# Mutations in an antibody Fv modelled against a Rad52/22 family protein

The target is a Rad52/22 family double-strand break repair protein from Bacillaceae, possibly a single domain of it. The site spans helices, strands and loops. The direction of every change in binding, like every structure, comes from computation and has not been checked experimentally.

Target: MEGRTFESILQQLQEAFPEEVVRKRKINDKVTYSYIEVDHYVERLNHVAGNTWSWLLQKEPVLYDKEVLVIGTLDIMGAKRDGIGTAPLKKQNGAATNLKYAIRSASQDALRDACDLFGMGWKNLKHVKKPREGTTLSSNSPTCQKCKTPIPDNQLEWLQKNRINLYFCENCVPAHLRK

Starting Fv: VH: QVQLVQSGAEVKKPGSSVKVSCKASGGSVSVNLIGWVRQAPGQGLEWVGSVYINVGTTNYARKFQGRVTITADKSSNIAYMELTSLRFEDTAVYYCARAFLRILDPVNFHLSSTLRVWGQGTTVTVSS VL: QSALTQPPSASGSPGQSVTISCTGTYNDAGFMDSVSWYQQHAGKVPKLMIFEVSKRASGVPDRFSGSKSGNTASLTVSGLQAEDEADYYCSSYADSLDIFVFGGGTKLTVL

Computed backbone of the complex, before any changes:
Amino acid sequence: MEGRTFESILQQLQEAFPEEVVRKRKINDKVTYSYIEVDHYVERLNHVAGNTWSWLLQKEPVLYDKEVLVIGTLDIMGAKRDGIGTAPLKKQNGAATNLKYAIRSASQDALRDACDLFGMGWKNLKHVKKPREGTTLSSNSPTCQKCKTPIPDNQLEWLQKNRINLYFCENCVPAHLRK
Amino acid sequence: QVQLVQSGAEVKKPGSSVKVSCKASGGSVSVNLIGWVRQAPGQGLEWVGSVYINVGTTNYARKFQGRVTITADKSSNIAYMELTSLRFEDTAVYYCARAFLRILDPVNFHLSSTLRVWGQGTTVTVSS
Amino acid sequence: QSALTQPPSASGSPGQSVTISCTGTYNDAGFMDSVSWYQQHAGKVPKLMIFEVSKRASGVPDRFSGSKSGNTASLTVSGLQAEDEADYYCSSYADSLDIFVFGGGTKLTVL
Repeated sequence: MEGRTFESILQQLQEAFPEEVVRKRKINDKVTYSYIEVDHYVERLNHVAGNTWSWLLQKEPVLYDKEVLVIGTLDIMGAKRDGIGTAPLKKQNGAATNLKYAIRSASQDALRDACDLFGMGWKNLKHVKKPREGTTLSSNSPTCQKCKTPIPDNQLEWLQKNRINLYFCENCVPAHLRK
Repeated sequence: QVQLVQSGAEVKKPGSSVKVSCKASGGSVSVNLIGWVRQAPGQGLEWVGSVYINVGTTNYARKFQGRVTITADKSSNIAYMELTSLRFEDTAVYYCARAFLRILDPVNFHLSSTLRVWGQGTTVTVSS
Repeated sequence: QSALTQPPSASGSPGQSVTISCTGTYNDAGFMDSVSWYQQHAGKVPKLMIFEVSKRASGVPDRFSGSKSGNTASLTVSGLQAEDEADYYCSSYADSLDIFVFGGGTKLTVL
């Protein structure tokens, strides 16, 4: 009991995952995104944090025309961090045909996103993508909530101009916000 | 503060059709899912079907499959339930209700739904 | 038959506690974890009282409580009052089938 501080739990959560659990997903022909299945994050949360973690949706899933959005809060020993997930909808004859799958996929994506805010998976995923050379970045520069790369000043200005209160890089901005 | 307002009472003959409307108003939150529940005189609550207003997905109770059509007008936040080939036993109060979606289980991601806001009901009487 | 079974009636005197049962026949994991309870006074629309087994809806008095053991959910009304006389329905959402299920209802009489 007394040896389970938040810092010690966080260090254990941040341990590398086995490399065989890292998956790759192509967004298009030129962009590949690495991730870890949510099952591995949950297994580690249970093993390391036991009954001291919880996951709660802030509101019901938001159903847009072409996508689902989920926002949840991961609580580990009282430390709270929000995760955001999205998933595309497929339609046939004017009705979404993959709705339940999209809701579950977005929810899993949100939980992974929150886990990343606690540093889980960083040893497997962060070294895959590095900041671009020539970009003016400081140690205080915000990072994308999804991919964790530093956000350039021009993208920060775009977010502010469009009244987006969350930090997204150009590649990770949810589709409903890109008008 | 979401409110659901339904269309007025209807008297119909057997073999005809009825279309009941349900308009969501008030509050700032978009309405995701509208369920339809009926109650025959002296009987319990019976689910008829539902529609996800923004994305068009519908589900019907097996008992009503083929006789019920549930639709929605996304721009006006109105759901409709149409029941065809009416029978005397279709005499009932028809309620619409706003369903709230919840994800209960982070491992299995079990989807749950509850009917939190109810319309005032629409009495449909089928008589000759 | 409904996948949720309730007794047709229950009764109690003012100040007593009454428990209404709701037994499920689905074996789906989580089906009984999403049970809701609705109160309906004669001639009125149903009102959500309890959701997700034990969570009270906004404005519902503490004397209404919910619990679950195995495949049976229970609604307990303590400190029974005259206005508690109503029909009570349990309900759940069968996620795998994407349907709502209602129990047959229990008429609660306050003696």

HC and LC denote the binder's heavy and light chains, numbered sequentially. Initially, HC CDR-H1 and CDR-H2 meet the target loops around Leu63 and Ala96, while CDR-H3 covers the strand and helix surfaces. LC CDR-L3 meets target Lys100. Each trial is compared with the reference, the best design so far.

## HC p.Asn54Asp

HC p.Asn54Asp, in CDR-H2, is predicted to bind worse. HC Asn54 hydrogen-bonds to the backbone of target Leu63, whereas aspartate makes no stable contact. HC Asn32 also loses its contacts with target Glu60, Pro61 and Leu63. This loop probably suits the amide, which can donate a hydrogen bond, better than a carboxylate.

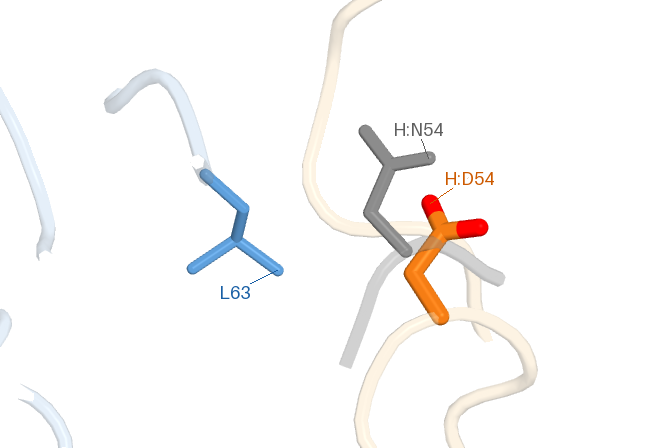
HC p.Asn54Asp beside target Leu63, with the old side chain gray, the new one orange and target residues blue. Dashes in these pictures mark polar contacts in a single prediction; the description keeps to bonds found in a majority of the models.

## HC p.Tyr52Leu/LC p.Asp95Asn

Predicted binding is weaker with HC p.Tyr52Leu/LC p.Asp95Asn. The HC Tyr52 ring rests against target Leu63 and Leu99, but leucine only grazes Leu63 and Leu89. Neutralizing LC Asp95 removes its salt bridge to target Lys100, and its backbone hydrogen bond moves to target Asn98. The pose shifts, and the two mutations' effects cannot be separated.

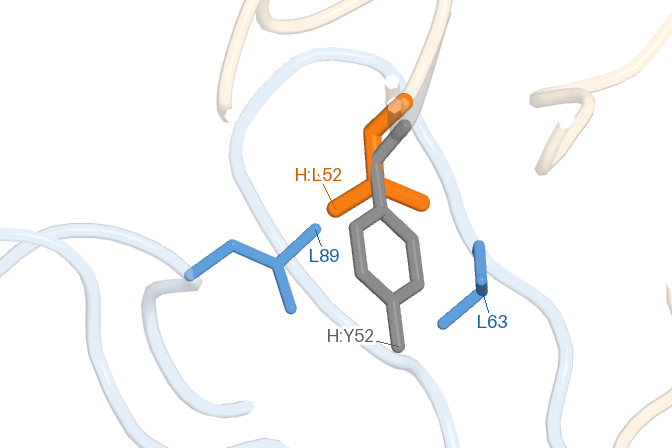
HC p.Tyr52Leu with target Leu63 and Leu89, the old binder superposed on the new pose.

## HC p.Arg116His

HC p.Arg116His leaves predicted binding about the same. Neither side chain at this CDR-H3 position holds a target contact, consistent with its tolerance. HC Phe100 gains contact with target Glu60 without evident benefit. The starting design remains the reference.

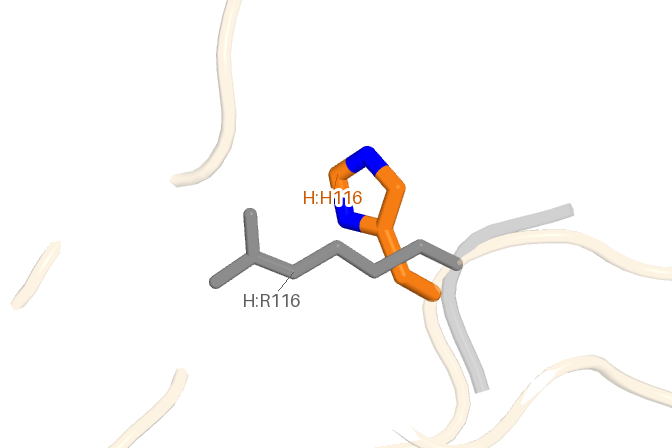
HC p.Arg116His, with no target residue close enough to draw.

## HC p.Pro106Gly

HC p.Pro106Gly is expected to hurt. Proline at this CDR-H3 position lies against target Trp55, and glycine has no side chain to replace it. HC Asn32 also loses its contacts, although HC Val31 picks up target Pro61. Lost hydrophobic contact and a more flexible loop are plausible causes.

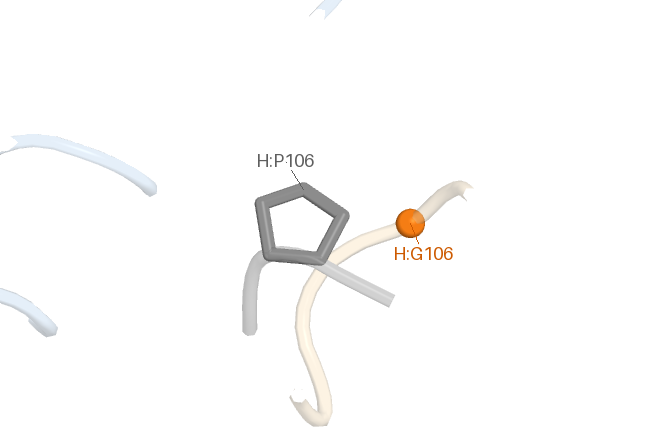
HC p.Pro106Gly, with the old binder superposed on the new pose and no target residue close enough to draw.

## HC p.Thr57Asn/p.Val107Pro

HC p.Thr57Asn/p.Val107Pro is a better predicted binder and becomes the reference. HC Asn57 keeps threonine's hydrogen bond to the target Ala96 backbone and adds close contact with Ala95, Ala96 and Leu99, while HC Val55 loses its backbone bond to Ala96. HC Pro107 touches target Val42 as valine did and may stiffen CDR-H3. Either mutation could account for the gain.

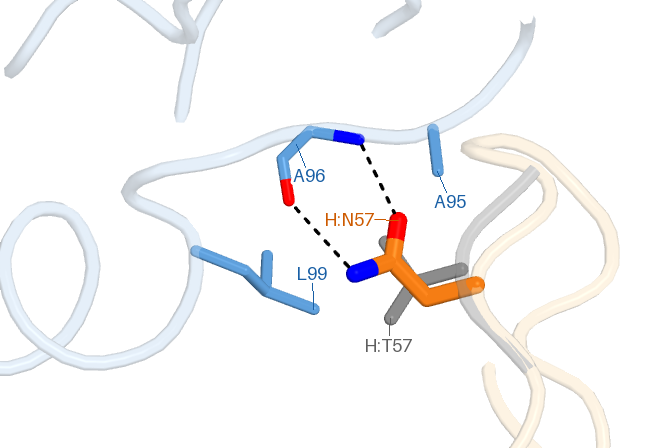
HC p.Thr57Asn with target Ala95, Ala96 and Leu99.

## HC p.Asn32Leu/p.Asn57Ser

The predicted effect of HC p.Asn32Leu/p.Asn57Ser is negative. In CDR-H1, leucine still touches target Glu60 and Leu63 but cannot make asparagine's hydrogen bonds to Glu60 and the Pro61 backbone. The smaller HC Ser57 keeps the bond to target Ala96 but loses the surrounding packing. Either loss may matter.

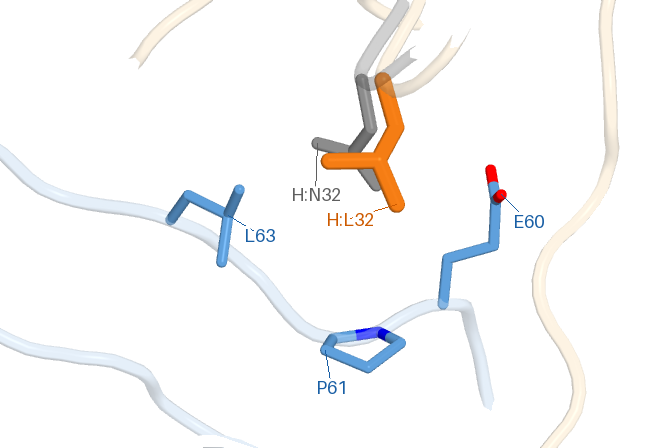
HC p.Asn32Leu with target Glu60, Pro61 and Leu63.

## HC p.Ser113Tyr

HC p.Ser113Tyr is predicted to bind better and is carried forward. Neither residue at this CDR-H3 position contacts the target stably, so the effect is presumably indirect. CDR-H1 changes its grip: HC Val29 and Val31 form backbone hydrogen bonds with target Leu63 and Pro61, respectively, while HC Asn32 loses its bonds to Glu60 and Pro61.

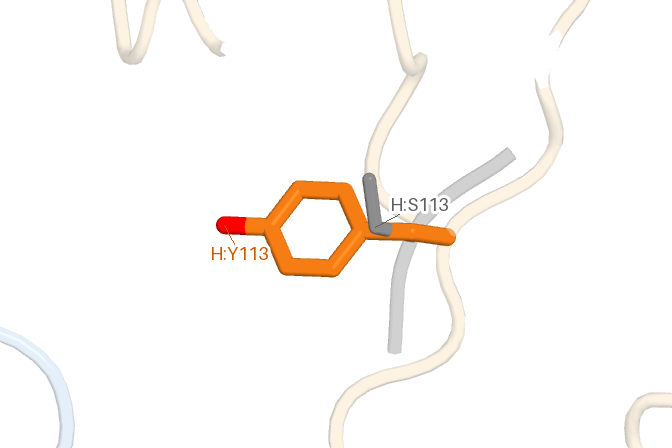
HC p.Ser113Tyr, with no target residue close enough to draw.

## HC p.Pro107Phe

HC p.Pro107Phe is a far poorer predicted binder. Proline sits against target Asp39 and Val42, whereas phenylalanine retains only Val42, and neighboring HC Pro106 loses target Leu111. Because valine and proline both fit here, the large ring may be too bulky for this helix surface.

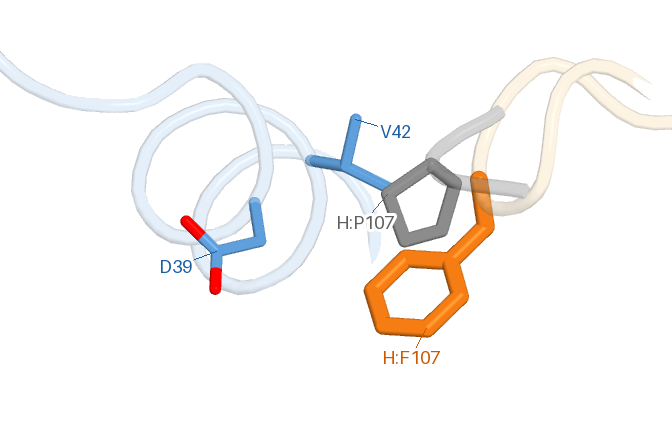
HC p.Pro107Phe with target Asp39 and Val42.

## HC p.Asn108Thr/p.Leu111Tyr

Predicted binding is much weaker with HC p.Asn108Thr/p.Leu111Tyr, both in CDR-H3. HC Thr108 makes a backbone hydrogen bond to target Arg104, which asparagine only brushed. HC Tyr111 keeps leucine's contacts with target Lys100 and Ile103 and bonds to the Lys100 backbone. However, LC Tyr93 loses its hydrogen bond to Lys100. Crowding is possible, but the contacts do not explain so large a drop.

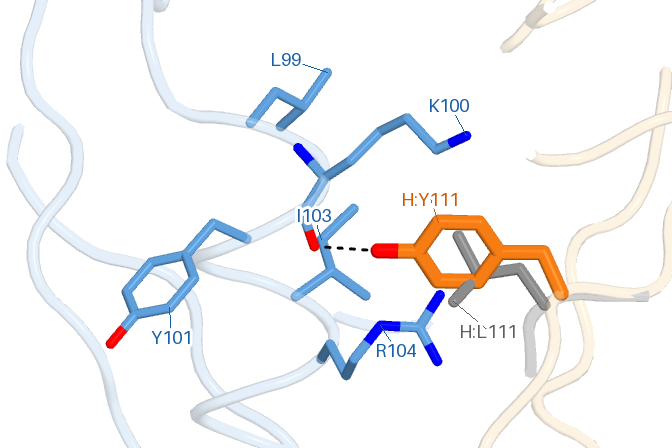
HC p.Leu111Tyr with target Lys100, Ile103, Arg104 and their neighbors.

## HC p.Phe109Lys/p.Leu111Phe

HC p.Phe109Lys/p.Leu111Phe is predicted to bind worse. The HC Phe109 ring nestles among target Val38, Arg104, Ser107, Gln108 and Leu111. Lysine trades this packing for a salt bridge to target Asp39, keeping the backbone bond to Arg104. HC Phe111 adds target Arg104 to leucine's contacts. The salt bridge may not repay the lost burial, although the second mutation could also contribute.

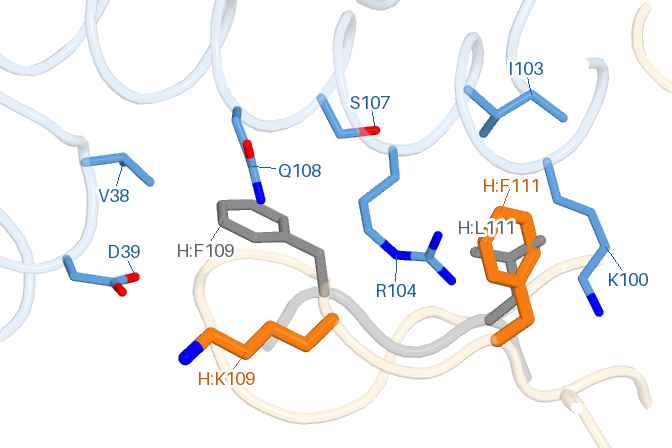
HC p.Phe109Lys/p.Leu111Phe with target Val38, Asp39, Lys100, Ile103, Arg104, Ser107 and Gln108.

## HC p.Ile103Leu

The predicted effect of HC p.Ile103Leu is roughly neutral, and it is not kept. Leucine preserves the CDR-H3 contact with target Leu57 and adds target Ile103. Nearby, HC Pro107 gains contacts while HC Pro106 loses target Trp55 and Leu111. These changes appear to balance out.

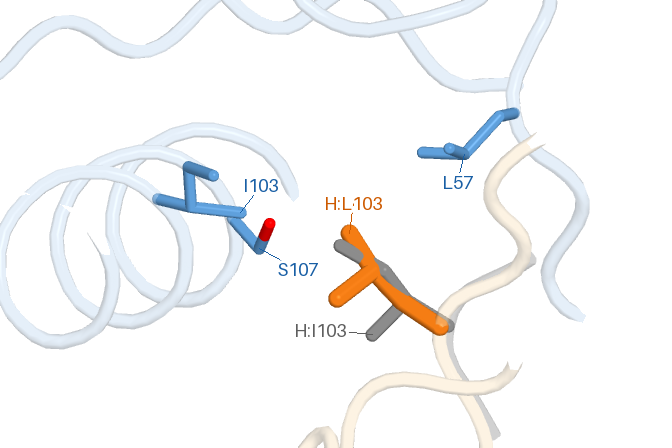
HC p.Ile103Leu with target Leu57, Ile103 and Ser107.

## HC p.Val55Ile

HC p.Val55Ile, in CDR-H2, is a poorer predicted binder. Valine only skims the target in the reference, whereas isoleucine presses against target Leu63, Lys91 and Leu99. However, the backbone bonds of HC Val29 and Val31 disappear, as does the bond from LC Tyr93 to target Lys100. The extra bulk may displace these interactions.

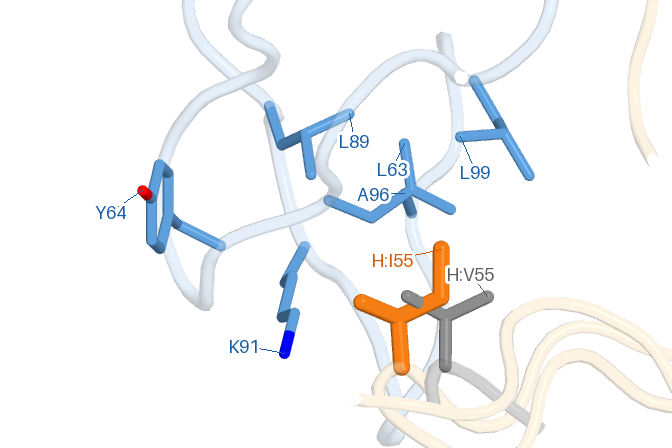
HC p.Val55Ile with target Leu63, Lys91, Leu99 and nearby residues.

## HC p.Pro106Phe

Predicted binding is stronger with HC p.Pro106Phe, which joins the reference. Phenylalanine keeps proline's contacts with target Trp53 and Trp55 and exchanges Leu111 for Val42. HC Leu101 and Ile103 gain target Leu57 and Trp55, respectively, although HC Leu101 loses a backbone bond to Glu60. Together with the glycine result, this suggests that the tryptophan patch rewards a larger hydrophobic surface.

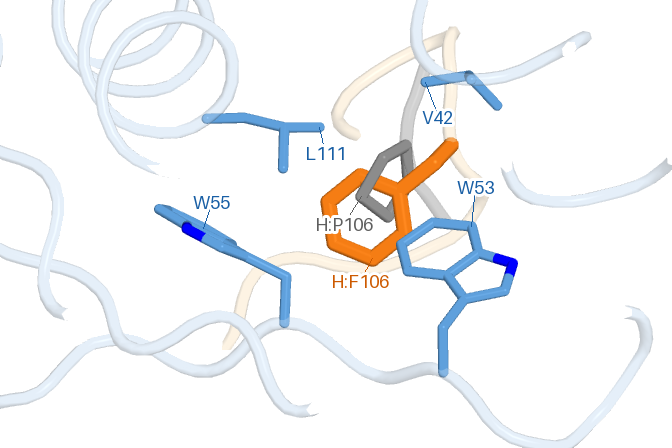
HC p.Pro106Phe with target Val42, Trp53, Trp55 and Leu111.

## HC p.Arg98Lys

HC p.Arg98Lys makes little difference to predicted binding and is not kept. Both side chains form a salt bridge from the base of CDR-H3 to target Glu60, suggesting that either positive group suffices.

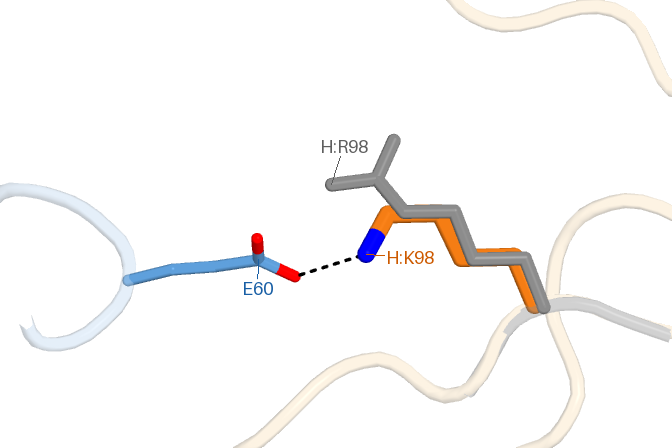
HC p.Arg98Lys with target Glu60.

## Final design

The best design carries HC p.Thr57Asn/p.Pro106Phe/p.Val107Pro/p.Ser113Tyr. It is predicted to bind far better than the starting Fv, and its interface is modelled with confidence.

Final Fv: VH: QVQLVQSGAEVKKPGSSVKVSCKASGGSVSVNLIGWVRQAPGQGLEWVGSVYINVGNTNYARKFQGRVTITADKSSNIAYMELTSLRFEDTAVYYCARAFLRILDFPNFHLSYTLRVWGQGTTVTVSS VL: QSALTQPPSASGSPGQSVTISCTGTYNDAGFMDSVSWYQQHAGKVPKLMIFEVSKRASGVPDRFSGSKSGNTASLTVSGLQAEDEADYYCSSYADSLDIFVFGGGTKLTVL

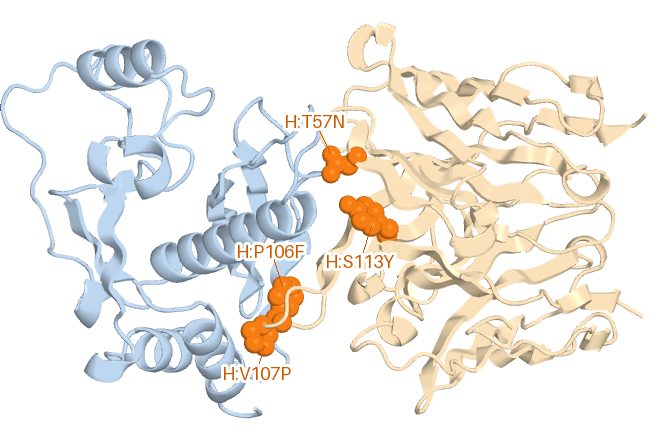
The final complex, with the target pale blue, the binder pale orange and side chains that differ from the start as orange spheres.

## What the target wants from a binder

The predictions favor a hydrophobic CDR-H3 across the target's strands and helices. An aromatic ring suits HC 106, against target Trp53 and Trp55, and a compact residue suits HC 107, beside Val42. HC 103 accepts isoleucine or leucine. HC Phe109 and Leu111 cover the helix around target Arg104 and appear worth keeping, although they were changed only in pairs. Tyrosine is favored at HC 113, apparently indirectly.

Around this core, the models favor asparagine at HC 54 and valine at HC 55. With less certainty, they favor HC Tyr52 and Asn57 near target Leu99. Complementary charges complete the interface, with arginine or lysine at HC 98 facing target Glu60, and LC Asp95 and Asp98 facing Lys100.

The predictions argue against aspartate at HC 54, glycine at HC 106 and added bulk at HC 55 or 107. More tentatively, they disfavor lysine at HC 109, aromatics at HC 111 and removal of the LC Asp95 charge. New local contacts do not ensure better predicted binding, particularly when hydrogen bonds are lost elsewhere.